# Mutations in a minibinder against a Bacillaceae flagellar protein

The target is a flagellar protein from Bacillaceae, or possibly one domain of it.

Target sequence: MGNLMNCPQCGKLFIKTLRDNCDVCYREEEKQYDDVYKFIRRSENRNATLLDVSEGTKVPESKIIQFIHQGRIRVKGFPNFSYPCDGCQKPINDGRLCEECKNRIKSDLSIEDFIKKKAEEALPSYHTDDN

Starting binder sequence: SIKFFFKLIEKHPDELTMEQLLSALVIADVFDKDAYEKILEKMSKKFGKSKEEIKEMHRKNAGGFNFVRDYKILKNVLKKLYKKENQ

The predicted pose of the binder on its target:
Amino acid sequence: MGNLMNCPQCGKLFIKTLRDNCDVCYREEEKQYDDVYKFIRRSENRNATLLDVSEGTKVPESKIIQFIHQGRIRVKGFPNFSYPCDGCQKPINDGRLCEECKNRIKSDLSIEDFIKKKAEEALPSYHTDDN
Amino acid sequence: SIKFFFKLIEKHPDELTMEQLLSALVIADVFDKDAYEKILEKMSKKFGKSKEEIKEMHRKNAGGFNFVRDYKILKNVLKKLYKKENQ
Repeated sequence: MGNLMNCPQCGKLFIKTLRDNCDVCYREEEKQYDDVYKFIRRSENRNATLLDVSEGTKVPESKIIQFIHQGRIRVKGFPNFSYPCDGCQKPINDGRLCEECKNRIKSDLSIEDFIKKKAEEALPSYHTDDN
Repeated sequence: SIKFFFKLIEKHPDELTMEQLLSALVIADVFDKDAYEKILEKMSKKFGKSKEEIKEMHRKNAGGFNFVRDYKILKNVLKKLYKKENQ
């Protein structure tokens, strides 16, 4: 039997196995996904904004962004659709991070710098051929 | 670099929780598809779950993942693991 916990979406007790939400919230979320998917698939909605999709489906914007982050909904090529970058809130139309935030993470040397510093402190008079 | 981050994860899958490894998959999915596949393979062996099951868990976790907060948390976990290994 899995862990008993409160559903983060509705607060009701459920038994967690693989999913973090209860069956009711899971099914509601799947219906929301289905509604969003059908909406954006229609050619008349090609120019929809995030707000237009939210209003047309009655699905919260935050949930639509969640579906995009999960890779279930793609809005690349929708000229008027944007949502906030995870790193800096700058509007983006694909993925999770703007290029600036991606580059900042790619060039993050803090772990590498830490390792180099420890290696230098350990090695000035130390032989590295140990098994 | 981000490549070193993934090498530490690949080297220490037994020292990381399911939640931490799912977070690593979210990061790898953005930055390094080869690392994603390697981490996925190691998770499948560690937890006795199919790759398809783990991909579904990754998809759900990705919806709640925050790149600034949760990347920083996992990075700090990896720093501590590296320090323990080399002392």

All structures and binding effects described here are predictions from modelled interfaces, not measurements.

## Trial 1: F5M and M57K

With F5M and M57K, the predicted interaction is weaker than that of the starting design, which remains the current lead. Neither original residue has a stable target contact. M5, in helix 1, now reaches the target's L109, but K57, in helix 4, puts a positive charge near the target's K16. Repulsion may contribute as the binder shifts and the backbone of its F65 loses a hydrogen bond to target R96.

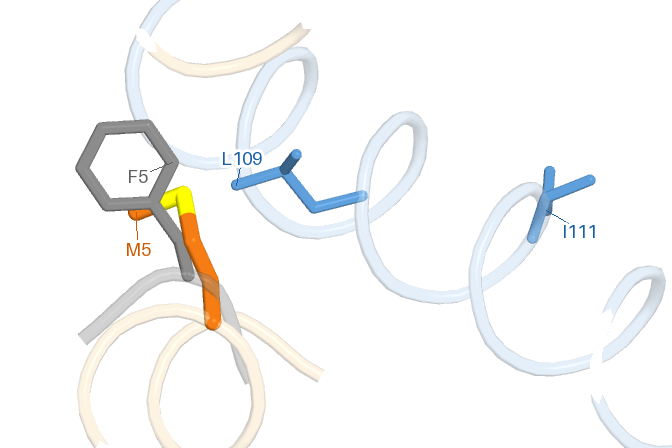
F5M beside target L109 and I111, with the old side chain in gray, the new one in orange and target residues in blue. Throughout, dashed lines are the polar contacts of just the one model drawn; the discussion ignores those that don't recur across predictions.

## Trial 2: F67L and K83R

In simulations of the complex, the F67L/K83R variant is predicted to bind less favorably than the current lead and is dropped. The binder's F67, in helix 5, lies against target D86, R96, L97 and I105, whereas leucine reaches only D86 and L97. Position 83, in the same helix, engages the target with neither side chain, so poorer filling of the site around position 67 is the likelier cause.

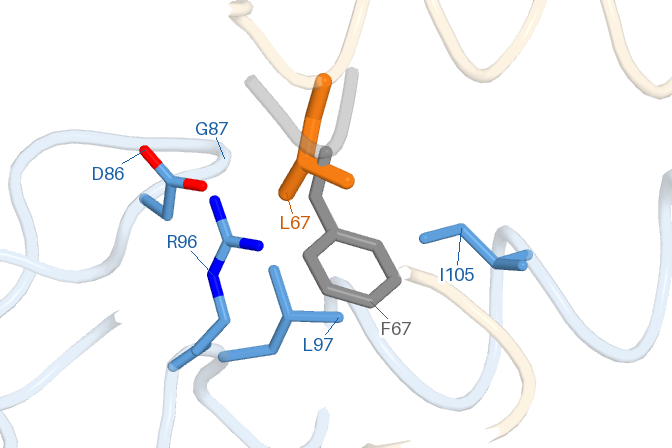
F67L with target D86, G87, R96, L97 and I105.

## Trial 3: A62M and F67G

The binder is altered by A62M and F67G, and its predicted grip loosens, so neither is kept. Glycine gives up all the packing of F67, and M62, in helix 4, lacks the backbone hydrogen bond that A62 makes to target R96. The binder moves, and either mutation could be responsible.

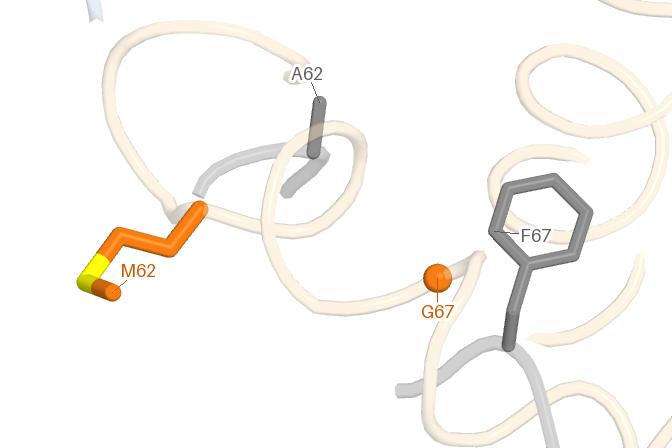
F67G and A62M, with the old binder laid onto the new pose and no target residue near enough to draw.

## Trial 4: V26F and L78R

V26F and L78R severely undermine the modelled interaction and are discarded. In helix 2, V26 grazes target R96, while F26 finds no lasting partner. In helix 5, the previously unengaged position 78 now hydrogen-bonds to the backbone of target D108 and lies along L109, I111 and F114. These gains come with losses elsewhere, including the bond from the binder's F65 to target R96.

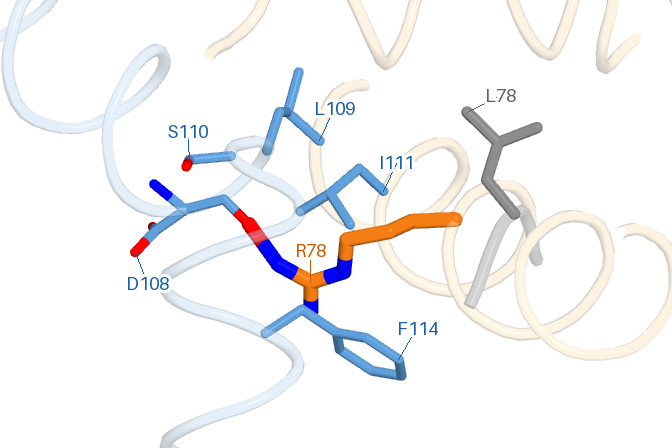
L78R with target D108, L109, S110, I111 and F114, the old binder laid onto the new pose.

## Trial 5: F4I and A62L

The F4I/A62L variant is predicted to bind less favorably than the current lead, which stands. In helix 1, isoleucine preserves the contact of F4 with target I111. L62, like M62 before it, loses the backbone bond to target R96, and the binder again shifts. Position 62 may have little room for a larger side chain.

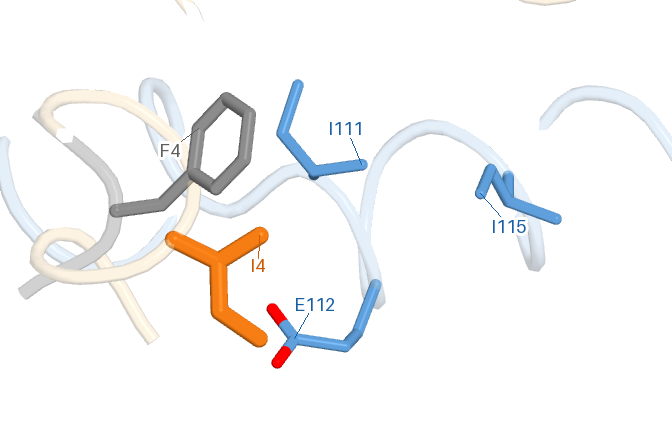
F4I with target I111, E112 and I115.

## Trial 6: K60Q and K79I

The binder receives K60Q and K79I, and its predicted grip tightens, making this variant the current lead. In helix 5, K79 only brushes target F114, whereas I79 settles against I111, plausibly because a nonpolar side chain suits this hydrophobic face. In helix 4, Q60 stays at the margin of target Q70 and R19, but removes a positive charge from an arginine-rich neighborhood. The backbone of the binder's I2 also gains a hydrogen bond to target S110. The two mutations' contributions cannot be separated.

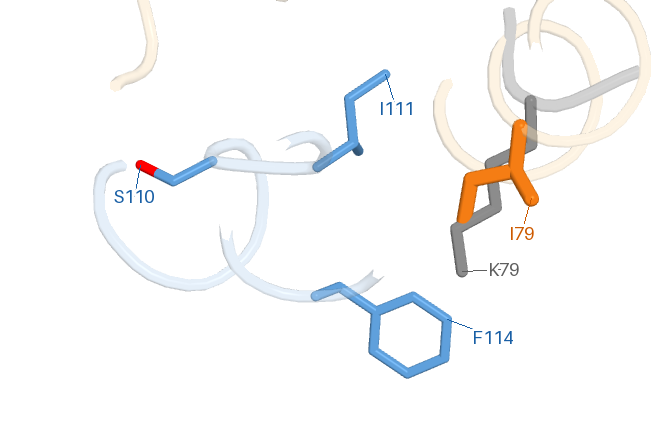
K79I with target S110, I111 and F114.

## Trial 7: F5Y and F67Q

Under F5Y and F67Q, the computed interaction is greatly weakened, and the current lead is retained. Y5 keeps the contact that F5 now has with target L109, adding I115 and a hydrogen bond to the backbone of E112. Polar Q67, however, holds none of the phenylalanine's partners, and the binder changes position. The loss of nonpolar cover over target L97 and I105 probably matters.

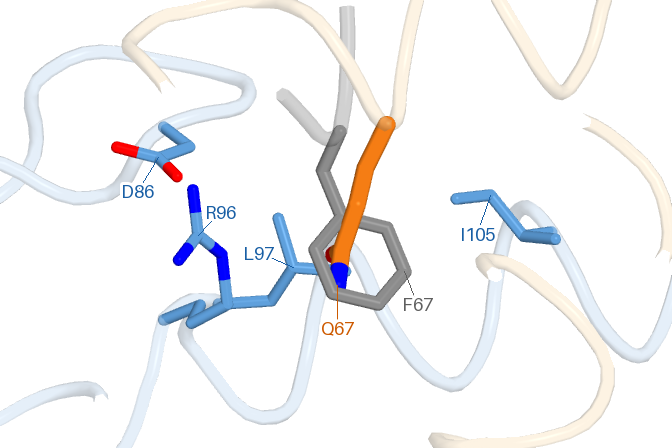
F67Q with target D86, R96, L97 and I105.

## Trial 8: G63T and K75N

In the modelled complex, the G63T/K75N variant is predicted to bind less favorably than the current lead and is set aside. The binder's K75, in helix 5, forms a salt bridge with target D108, hydrogen-bonds to its backbone and runs along L109 and I111. Short, neutral asparagine only skims the latter two, which probably explains the decline. In helix 4, T63 also loses the faint contact of G63 with target Q66 and Q70.

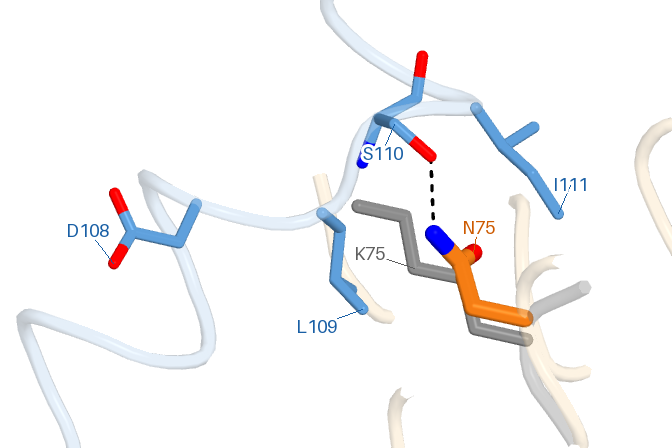
K75N with target D108, L109, S110 and I111.

## Trial 9: F31P and A62E

The binder is altered by F31P and A62E, and its predicted grip is loosened drastically, so both are abandoned. The variant cannot be placed reliably on the target, leaving its contacts unknown. Proline removes a ring that rests against target K102, I105 and K106, and may distort helix 2. Glutamate adds bulk and charge where the backbone of A62 bonds to target R96.

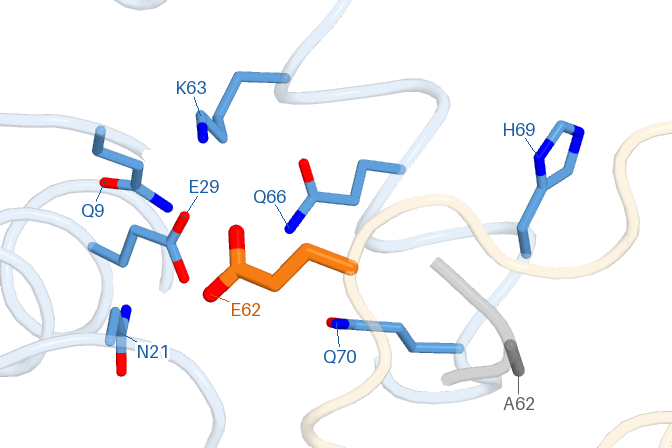
A62E laid onto the earlier design's pose, with target residues including Q66, H69 and Q70.

## Trial 10: S1M and F65W

S1M and F65W undermine the predicted interaction and are not retained. At the N-terminus, S1 makes a backbone hydrogen bond to target E112, while M1 merely approaches L109, S110 and D113. W65, in the loop before helix 5, keeps the backbone bond to target R96 but gains nothing from its larger ring. The binder's K75 also loses its bond to the backbone of target D108.

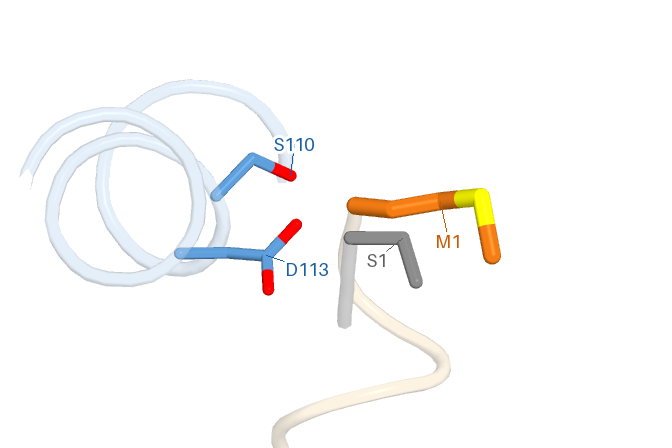
S1M with target S110 and D113.

## Trial 11: L8S, Q60V and L78M

The L8S/Q60V/L78M variant is predicted to bind about as favorably as the current lead, which stays in place. In helix 1, S8 gives up a slight contact with target I111. V60 still grazes target Q70, though no longer R19, and M78 is as loosely associated with I111 as L78 is. All three positions are peripheral here, which may explain the tolerance.

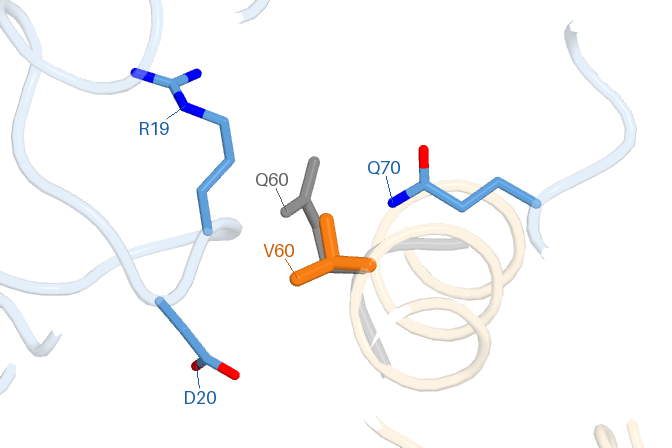
Q60V with target R19, D20 and Q70.

## Trial 12: R59Y and Y71D

The binder takes on R59Y and Y71D, and its modelled grip slackens sharply, so neither is kept. Y71, in helix 5, covers target I105, D108 and L109 and hydrogen-bonds to D108. Aspartate retains only the D108 contact and sets one negative charge against another, a likely penalty. In helix 4, Y59 removes a like-charge pairing with target R72 but also forfeits the arginine's packing against Q70 and R72. The binder shifts.

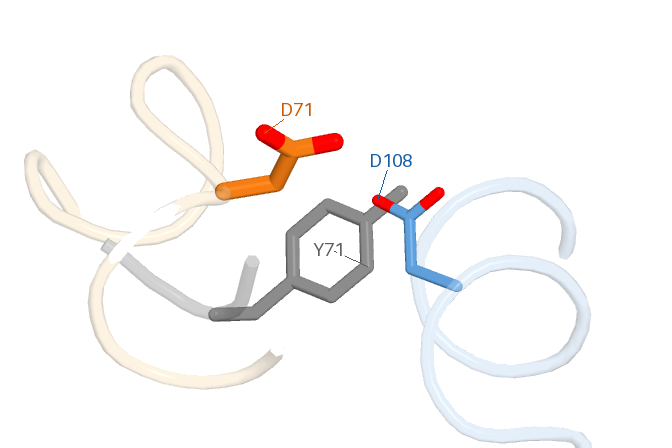
Y71D with target D108, the old binder laid onto the new pose.

## Trial 13: F5L, L8M and N66Y

With F5L, L8M and N66Y, the predicted interaction is much weaker, and the current lead is unchanged. L5 still meets target L109, while M8 and the loop residue Y66 lose marginal contacts with target I111 and D86, respectively. These small differences hardly explain the result. Rearrangement near the loop may matter more, since the bond to target R96 passes from the binder's F65 to G64, and its V68 leaves target G87.

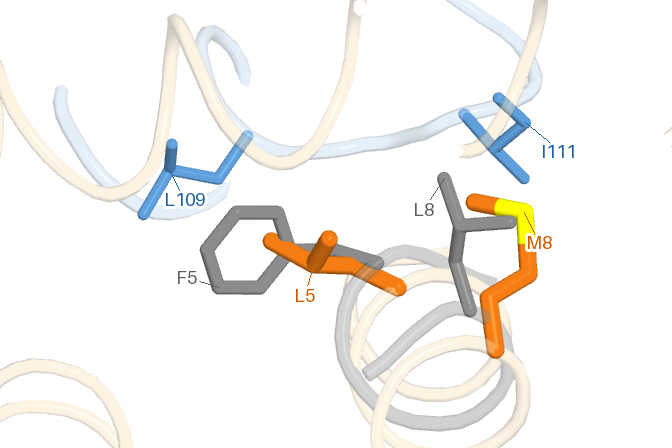
F5L and L8M with target L109 and I111.

## Trial 14: I2D and K72L

In simulations, the I2D/K72L variant is predicted to bind about as well as the current lead and does not replace it. In helix 1, D2 loses the packing of I2 against target K106 and L109 and its backbone bond to S110. The binder's F4 and F5 may compensate through new backbone hydrogen bonds with target L109. In helix 5, L72 gives up only a faint contact with target D108.

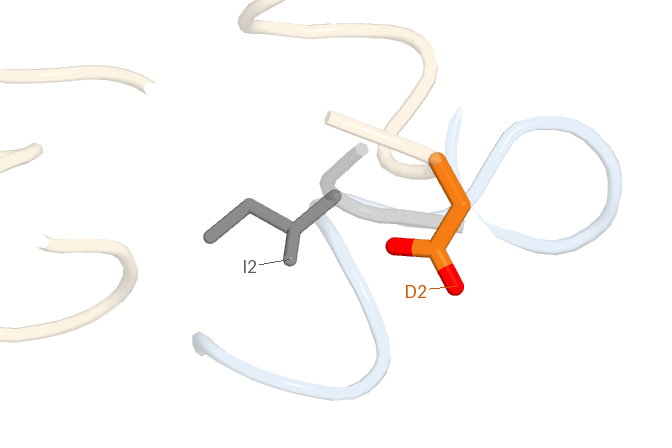
I2D, with the old binder laid onto the new pose and no target residue near enough to draw.

## Trial 15: F5I, F67W and L78I

The binder is altered by F5I, F67W and L78I, and its predicted grip is greatly loosened, so all three are dropped. I5 still meets target L109, W67 keeps every partner of F67, and I78 loses only a slight contact with target I111. These contacts explain little. Elsewhere, the binder's I2, F4 and V68 lose target K106, I111 and G87, respectively, perhaps because the bulkier ring or the β-branched side chains disturb how the helices sit.

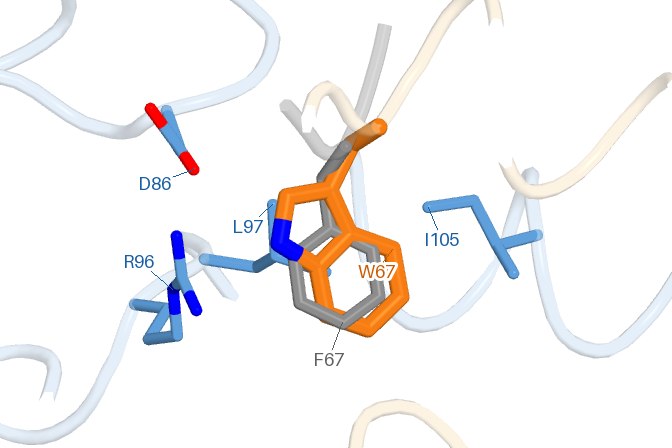
F67W with target D86, R96, L97 and I105.

## Trial 16: D34E and G64K

D34E and G64K reinforce the predicted interaction, and the variant becomes the current lead. G64, at the end of helix 4, has no stable target contact, whereas lysine has the length and charge to form a salt bridge with target D20. Position 34, in helix 3, stays out of the interface. The bridge is thus the likelier source of the gain, although it is not tested alone.

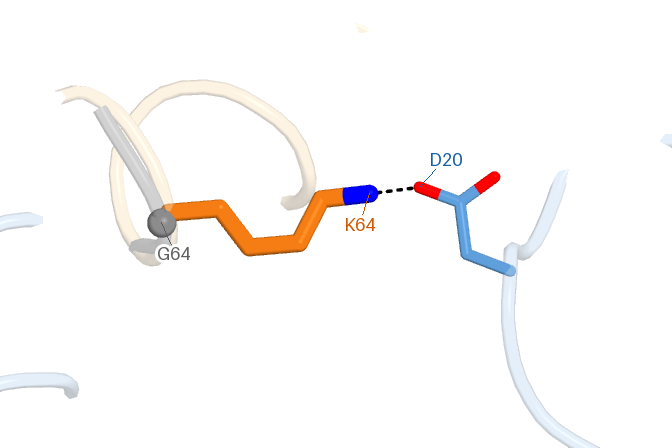
G64K with target D20.

## Trial 17: F4Y, V68H and I73K

The F4Y/V68H/I73K variant is predicted to bind more favorably than the current lead and succeeds it. Y4 preserves the packing of F4 against target I111 and E112, and position 73, in helix 5, remains unengaged. Near the start of that helix, H68 keeps the contact of V68 with target G87, adds a hydrogen bond to its backbone and pairs backbone to backbone with D86. The binder's N66 and F67 also gain hydrogen bonds to target D86, and its Y71 to target R104. This polar network plausibly underlies the improvement, though no single mutation can be credited.

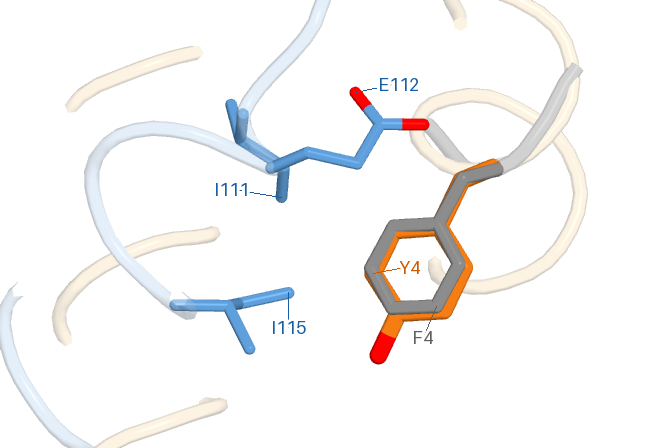
F4Y with target I111, E112 and I115.

## Trial 18: I2L and F65E

The binder is changed by I2L and F65E, and its predicted grip weakens greatly, so neither is carried forward. L2 still lies against target K106 and L109 but lacks the backbone bond to S110. E65 keeps its backbone bond to target R96, yet the binder's H68 loses its backbone pairing with target D86, and its Y71 the bond to target R104. Since I2D is tolerated alongside K72L, a loop disturbed by F65E is the stronger suspect.

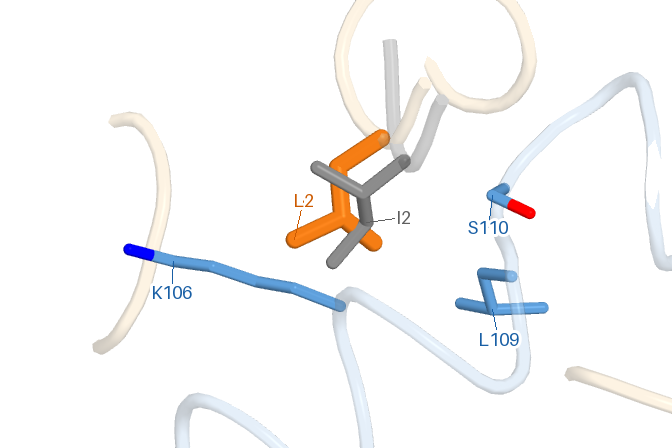
I2L with target K106, L109 and S110.

## The final design

The best design overall comes from trial 17. It carries F4Y, D34E, K60Q, G64K, V68H, I73K and K79I, and is predicted to bind far better than the starting design, through a confidently modelled interface.

Final binder sequence: SIKYFFKLIEKHPDELTMEQLLSALVIADVFDKEAYEKILEKMSKKFGKSKEEIKEMHRQNAGKFNFHRDYKKLKNVLIKLYKKENQ

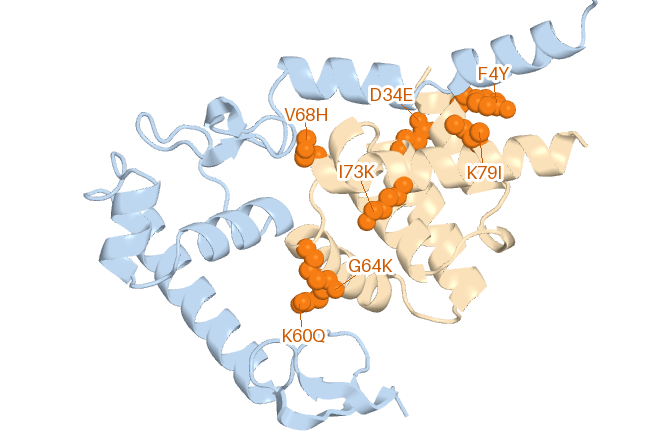
The final complex, with the target in pale blue, the binder in pale orange and side chains that differ from the start as orange spheres.

## What the target wants from a binder

The predictions favor nonpolar cover along the target's surface from L97 to I115. The binder's F31 and F67 share target L97 and I105, and every variant replacing either phenylalanine fares worse, even with tryptophan at 67. Binder Y71 combines packing with hydrogen bonds to target R104 and D108. Further along, binder Y4, F5, I79 and Y82 meet target I111, L109, F114 and I115, respectively, suggesting a preference for aromatic or other hydrophobic side chains there.

Around this surface, the predictions favor long, positive side chains facing the target's aspartates, with binder K75 at D108 and K64 at D20. They also favor polar residues at binder positions 66 and 68, beside target D86 and G87, and retention of A62 and F65, whose backbones hold target R96. Peripheral positions such as 60 and 72 appear more forgiving.

The predictions discourage larger residues at binder position 62, proline at 31, a short neutral residue at 75, and new like charges facing target D108 or K16. Because the mutations always come in groups, each of these preferences remains an inference.